Antibody mutations against the effector subunit of alkene monooxygenase

A glutamine on a helix of the target lay at the heart of the site, where loops from both antibody chains met. The target was the effector subunit of the alkene monooxygenase system from Xanthobacter autotrophicus, and the binder was an antibody Fv. All structures were modeled, and all binding outcomes were predicted from them rather than measured.

Target sequence: MSNATVDDMDENLVGPVIRAGDLADAVIDAVIADNPGKEVHVIERGDYVRIHTDRDCRLTRASIEQALGRSFVLAAIEAEMSSFKGRMSSSDSEMRWYYKS

Starting Fv: VH: QVQLVQSGAEVKKPGASVKVSCKASGYTFTNYFIHWVRQAPGQGLEWMGYIFANVGHKKYHQNFKDRVTMTRDTSISTAYMELSRLRSDDTAVYYCARGPYPPAPPTNDTYWGQGTTVTVSS VL: DIVMSQSPSSLSASVGDRVTITCKSSQSLLLSSNGKDYLAWYQQKPGKSPKLLIYWASNRASGVPDRFSGSGSGTDFTLTISSLQPEDFATYYCQQSMYPATFGQGTKLEIK

This is the structural model for those sequences.
Amino acid sequence: MSNATVDDMDENLVGPVIRAGDLADAVIDAVIADNPGKEVHVIERGDYVRIHTDRDCRLTRASIEQALGRSFVLAAIEAEMSSFKGRMSSSDSEMRWYYKS
Amino acid sequence: QVQLVQSGAEVKKPGASVKVSCKASGYTFTNYFIHWVRQAPGQGLEWMGYIFANVGHKKYHQNFKDRVTMTRDTSISTAYMELSRLRSDDTAVYYCARGPYPPAPPTNDTYWGQGTTVTVSS
Amino acid sequence: DIVMSQSPSSLSASVGDRVTITCKSSQSLLLSSNGKDYLAWYQQKPGKSPKLLIYWASNRASGVPDRFSGSGSGTDFTLTISSLQPEDFATYYCQQSMYPATFGQGTKLEIK
Repeated sequence: MSNATVDDMDENLVGPVIRAGDLADAVIDAVIADNPGKEVHVIERGDYVRIHTDRDCRLTRASIEQALGRSFVLAAIEAEMSSFKGRMSSSDSEMRWYYKS
Repeated sequence: QVQLVQSGAEVKKPGASVKVSCKASGYTFTNYFIHWVRQAPGQGLEWMGYIFANVGHKKYHQNFKDRVTMTRDTSISTAYMELSRLRSDDTAVYYCARGPYPPAPPTNDTYWGQGTTVTVSS
Repeated sequence: DIVMSQSPSSLSASVGDRVTITCKSSQSLLLSSNGKDYLAWYQQKPGKSPKLLIYWASNRASGVPDRFSGSGSGTDFTLTISSLQPEDFATYYCQQSMYPATFGQGTKLEIK
């Protein structure tokens, strides 16, 4: 199968696109922890990393704080998030990207 | 049924490199992190880093960052740890371990390899 | 890095004894965001790989006998073996699981 026929950007995949660096690495770890049993798709494109899961991608404050080893205000992710796929909801404790139903 | 089987013991001279393998079976290799932990003779456990098997995402402890390389081959469900510029205080048993998320402790999902003894002597 | 200090470094005890091992961290392991302490206990027998006993400070891992219990929060943690058995001869390690993970130096438990 050629690369031209494989679509890694499946319409069902959702999640953030984060500027590469320490925060993106922590987001990868947190998404893996917060979406058990799901494949986590990580695609590095230059200065940015796409971090997506099928239909529902959860990111909790606790998981990212554990991955950073320090306290963290979850809303600060938006400064490093260039885009996202799906719809987004957020609170002080959780960000979630989901496929619209 | 989950198993992590490591490569055999190695004897190396200072300045050489060693590459330890960790072959996984009994689970979906790409869904988990593989951690590497070492233990010098008569000493405690020292965490070295981890690799997420799916995409090769990895983090190294600062003490090893300049000398360690963690890789994997998903086609044979095998993780690797390579330590370069060996010195005598690198003599240790090296373990791989499966975890769903470092640094979070897994519940029923913690499995360790049998260990690989690396001896560094002149 | 978060430094983990165990006490005692070694101890001897008889079968049936109650044994306690303590672990102190250089900073709090309690995450206010979820109320969990990121502290685990491991058992290691000579020549064997470590075995997880306790996670999140007080949760027993699957297959771990009821005589093992963990307690504490924040910076001070305790592993208790309520009635020591011959197979409990081992070295015990605490581990904090905030990034980057670190282990205590270990406590060697010898049976008299």

The prefixes H: and L: mark the binder's heavy and light chains, and target residues have none. Numbering is sequential along each chain, not by an antibody scheme.

In the starting complex, that glutamine, Gln66, touched CDR-H3, CDR-L1 and CDR-L3. On another helix, Asp29 formed hydrogen bonds with H:Tyr50 and H:His57 and a salt bridge with H:Lys59. Each design was made from and compared with the baseline, the best design up to that point.

Design 1. H:Y101W was predicted to be roughly neutral for binding, and the baseline stood. In CDR-H3, H:Tyr101 had rested against Asp29 and Gln66, whereas tryptophan kept only Gln66. H:Pro102 picked up Asp29 and H:Pro103 reached Ala33, which may have offset the loss.

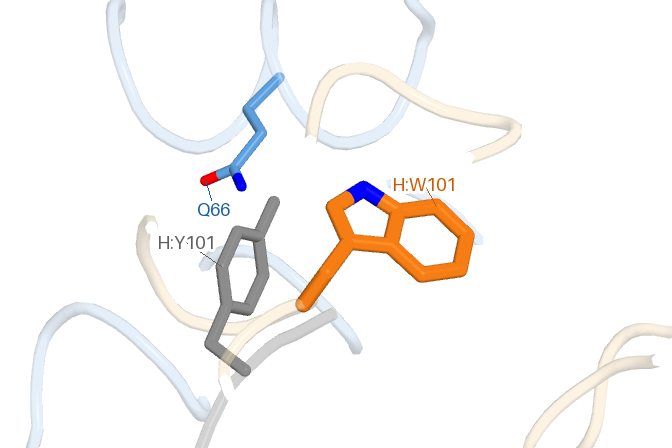
H:Y101W beside Gln66, with the old binder overlaid on the new pose, the old side chain in gray, the new one in orange and the target in blue. Each close-up shows one of several predicted models, with close polar atoms joined by dashes; only those that persist from model to model count as bonds in the text.

Design 2. H:H57R + H:P103Y was expected to lower affinity and was not kept. In CDR-H2, H:His57 had touched Asp25 and Ile28 while hydrogen-bonding to Asp29; arginine formed salt bridges with both aspartates. H:Tyr103 kept the proline's contact with Gln66, reached Ala67 and hydrogen-bonded to Asp29. H:Val55, however, lost Val42. The larger side chains may have disturbed the fit despite their added polar bonds, but neither could be blamed alone.

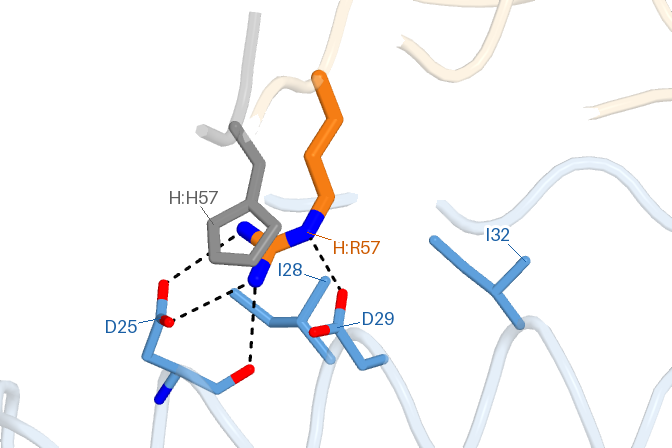
H:H57R with Asp25, Ile28, Asp29 and Ile32.

Design 3. Per the model, L:N34H probably lowered affinity sharply, and it was dropped. Histidine lay against Ala62 as asparagine had, but its CDR-L1 neighbors L:Leu31 and L:Ser33 both lost that alanine. The ring may have crowded a close-fitting loop, outweighing new heavy-chain contacts with Gly37, Val40 and Gln66.

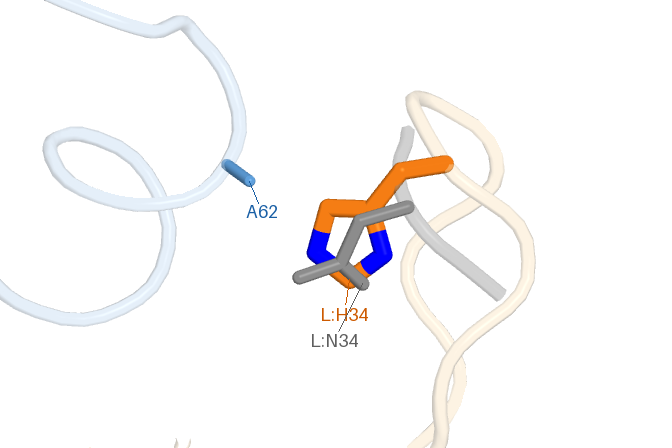
L:N34H beside Ala62.

Design 4. The H:N54K + H:H57E variant was predicted to bind far less tightly than the baseline and was discarded. H:Asn54 had only grazed Glu39 and Val40, while H:His57 had bonded to Asp29. The new complex could not be modeled reliably. Repulsion between glutamate and the Asp25 and Asp29 pair was a plausible cause, though it was not isolated.

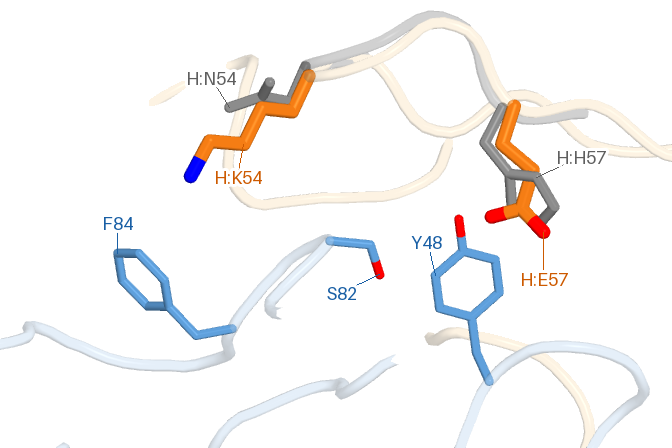
H:N54K + H:H57E with target Tyr48, Ser82 and Phe84, the old binder overlaid on the new pose.

Design 5. Given H:P103Y + L:M98R, the model expected greatly diminished binding, so neither mutation was retained. Both original residues had touched Gln66, and L:Met98 in CDR-L3 had also met Gly69. With the variant's placement uncertain, contacts could not show whether the added bulk or the new charge was responsible.

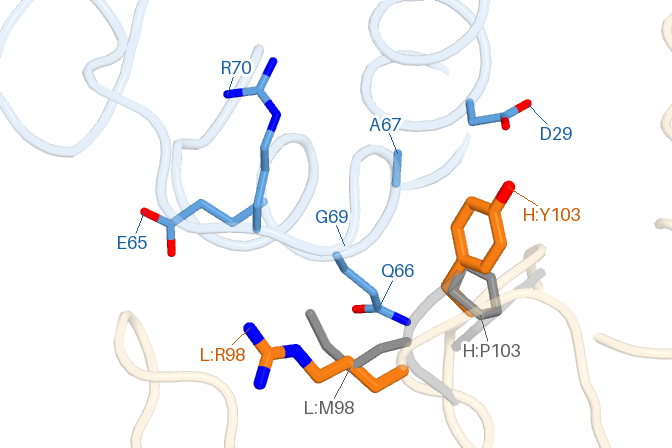
H:P103Y + L:M98R with Asp29, Glu65, Gln66, Ala67, Gly69 and Arg70.

Design 6. H:Y101R was computed to be unfavorable for binding, and tyrosine stayed. Arginine gave up Asp29 and Gln66 to lie against Ala33 and Pro36, hydrogen-bonding to the Ala33 backbone. The adjacent prolines also gained contacts with Ala33. Since tryptophan had been tolerated, the position seemed to prefer an aromatic ring to a flexible cation, even near an aspartate.

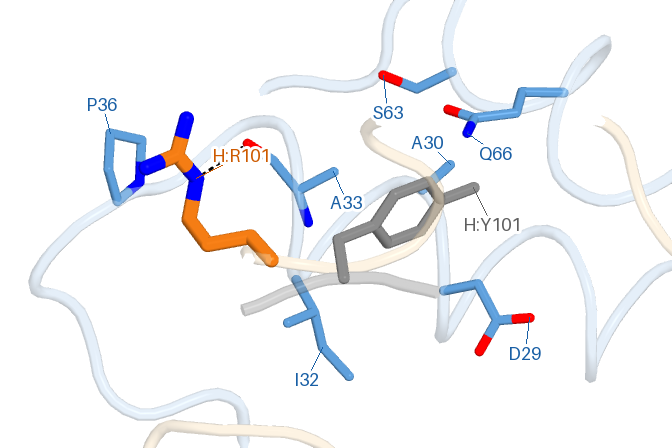
H:Y101R among target residues including Asp29, Ala33, Pro36 and Gln66.

Design 7. H:Y101R + L:Y99D was expected to reduce affinity severely and was set aside. L:Tyr99 in CDR-L3 had shared a main-chain hydrogen bond with Gln66 and covered Ala67. No dependable pose emerged. Arginine alone had already been unfavorable, and aspartate may have added to the cost by bringing negative charge to an acidic site.

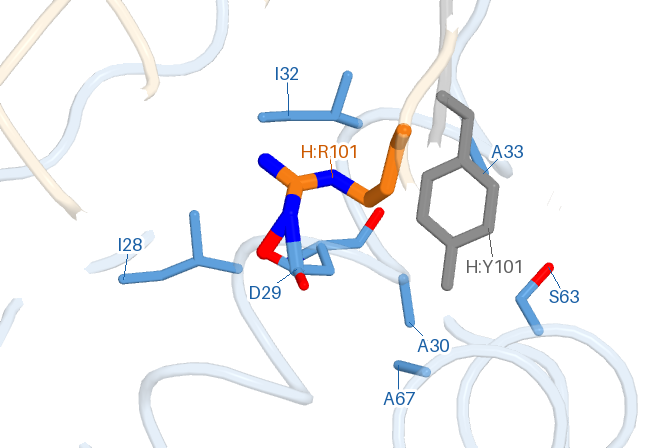
H:Y101R in the double mutant, with target residues including Asp29, Ile32, Ala33 and Ala67.

Design 8. Per the model, H:N54Q + H:P103F probably boosted affinity, and this design became the baseline. Longer than asparagine by a methylene, H:Gln54 settled against Glu39 and hydrogen-bonded to the Val40 backbone. H:Phe103 added Ala67 to the proline's Gln66 contact. Either mutation, or both, could have supplied the gain.

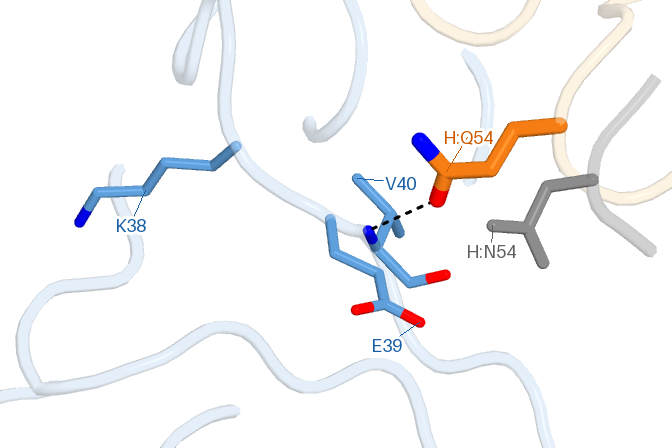
H:N54Q with Lys38, Glu39 and Val40.

Design 9. The L:Y99E variant was predicted to bind much less tightly than the new baseline and was rejected. Its pose was too uncertain to assign contacts. As with aspartate, a likely explanation was the exchange of a ring beside Ala67 for a carboxylate facing an acidic surface, and here no other mutation was involved.

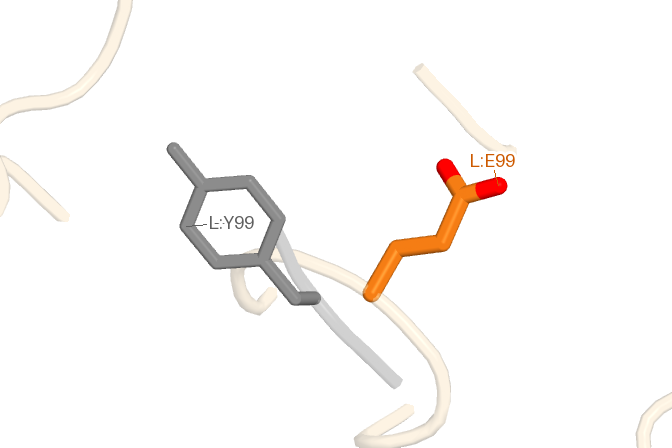
L:Y99E with the old binder overlaid on the new pose and no target residue near enough to draw.

Design 10. Given H:N31Q, the model expected slightly improved binding, and the mutation joined the baseline. In CDR-H1, H:Asn31 had scarcely reached Gly37. Glutamine rested against this loop residue, presumably because its extra length closed the gap.

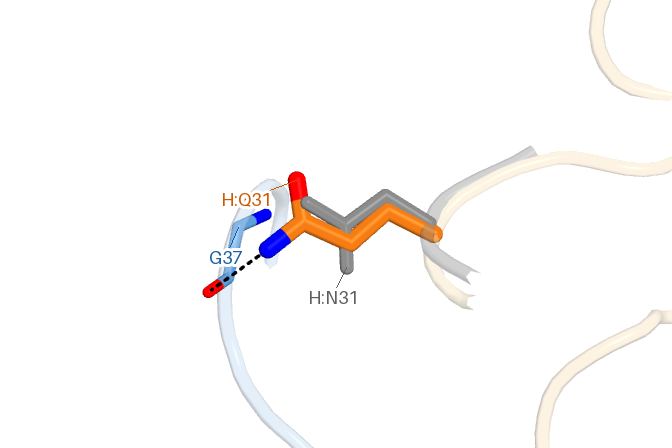
H:N31Q beside Gly37.

Design 11. H:Q54Y was predicted to be strongly unfavorable for binding, so glutamine remained. Tyrosine contacted Glu39, Val40 and His41, trading the Val40 backbone hydrogen bond for one to His41. H:Thr30 gained Glu39 and H:Gln31 gained Lys38, but across the interface L:Leu31 lost Glu65 and L:Ser33 lost Ala62. The ring may have tilted the Fv and loosened CDR-L1.

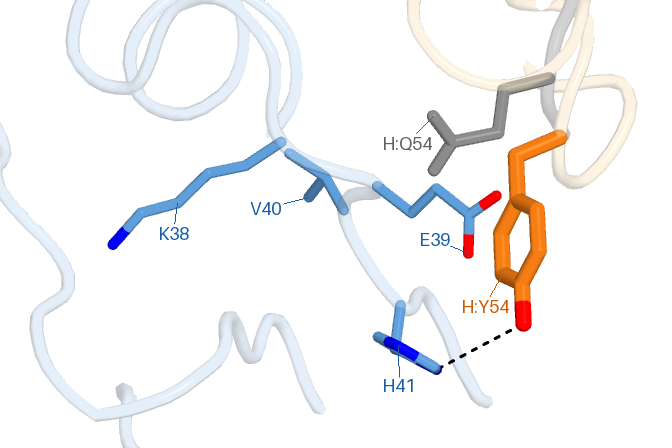
H:Q54Y with Lys38, Glu39, Val40 and His41.

Design 12. H:F103V was expected to raise affinity and was carried forward. Phenylalanine had pressed against Asp29, Gln66 and Ala67, whereas valine only brushed Asp29, Ala33 and Gln66. These lighter contacts did not explain the gain; possibly a compact side chain let the surrounding loops seat better.

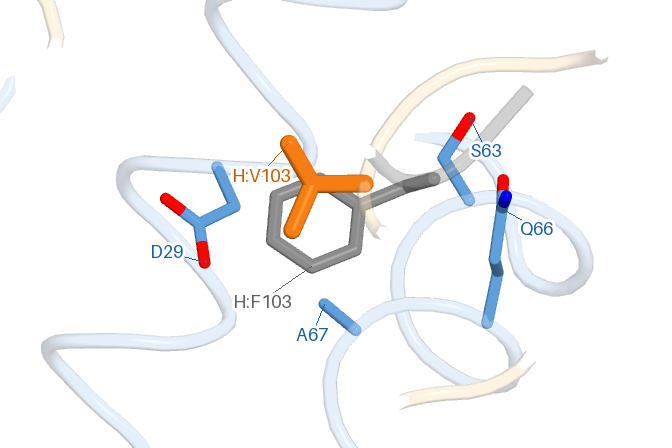
H:F103V with Asp29, Ser63, Gln66 and Ala67.

Design 13. Per the model, H:V103F + L:N34Y probably lowered affinity greatly, and the baseline was unchanged. No trustworthy pose was available. The pair reversed the favorable valine mutation and put a ring where L:Asn34 had met Ala62, a position where histidine had fared badly, so both mutations may have contributed.

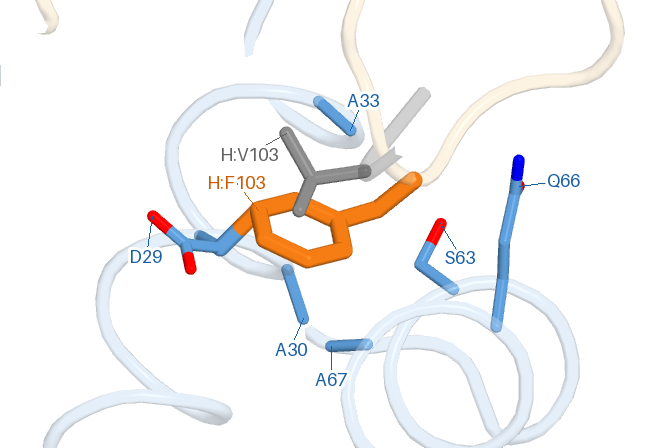
H:V103F with Asp29, Ala30, Ala33, Ser63, Gln66 and Ala67.

Design 14. The H:V103H variant was predicted to bind less tightly than the baseline, and valine was retained. Of valine's faint contacts, histidine kept only Gln66. H:Tyr101 gained Ala33 and Ser63, but hydrogen bonds were lost between H:Lys59 and the Ala67 backbone and between the H:Pro102 backbone and Gln66. This again suggested that a ring here unsettled its surroundings.

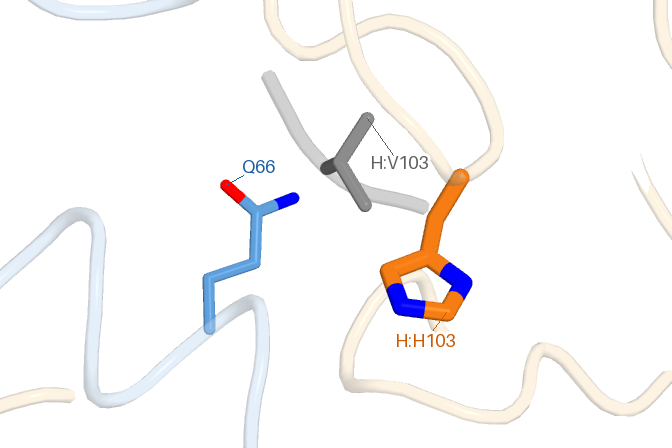
H:V103H beside Gln66, with the old binder overlaid on the new pose.

The best design overall was design 12, which differed from the start by H:N31Q + H:N54Q + H:P103V. It was predicted to bind far better than the starting Fv, and its interface was modeled with confidence.

Final Fv: VH: QVQLVQSGAEVKKPGASVKVSCKASGYTFTQYFIHWVRQAPGQGLEWMGYIFAQVGHKKYHQNFKDRVTMTRDTSISTAYMELSRLRSDDTAVYYCARGPYPVAPPTNDTYWGQGTTVTVSS VL: DIVMSQSPSSLSASVGDRVTITCKSSQSLLLSSNGKDYLAWYQQKPGKSPKLLIYWASNRASGVPDRFSGSGSGTDFTLTISSLQPEDFATYYCQQSMYPATFGQGTKLEIK

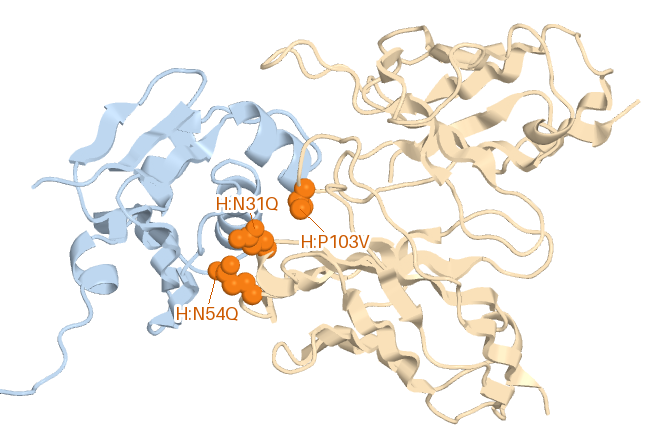
The final complex, with the target in pale blue, the binder in pale orange and the side chains of H:N31Q + H:N54Q + H:P103V as orange spheres.

The predictions favored a binder that met Asp29 with hydrogen-bonding and basic side chains (H:Tyr50, H:His57, H:Lys59) and covered Ile32 with aromatic rings (H:Phe33, H:Phe52). Gln66 was held by the backbones of H:Pro102, L:Ser97 and L:Tyr99 and flanked by L:Tyr38 and L:Met98, while L:Leu31, L:Ser33 and L:Asn34 fitted around Ala62. Most of these positions were never varied, so their roles rested on modeled contacts alone.

Among the varied positions, the predictions favored compact valine at H:103, an aromatic residue at H:101, tyrosine at L:99 and, slightly, glutamine at H:31. Glutamine also suited H:54, although its gain came as part of a pair. They argued against rings at L:34 and H:54, arginine at H:101, and acidic residues at L:99 and, less certainly, H:57. Larger side chains that added local contacts often did so while contacts elsewhere were lost, and the predictions generally preferred an undisturbed fit across both chains.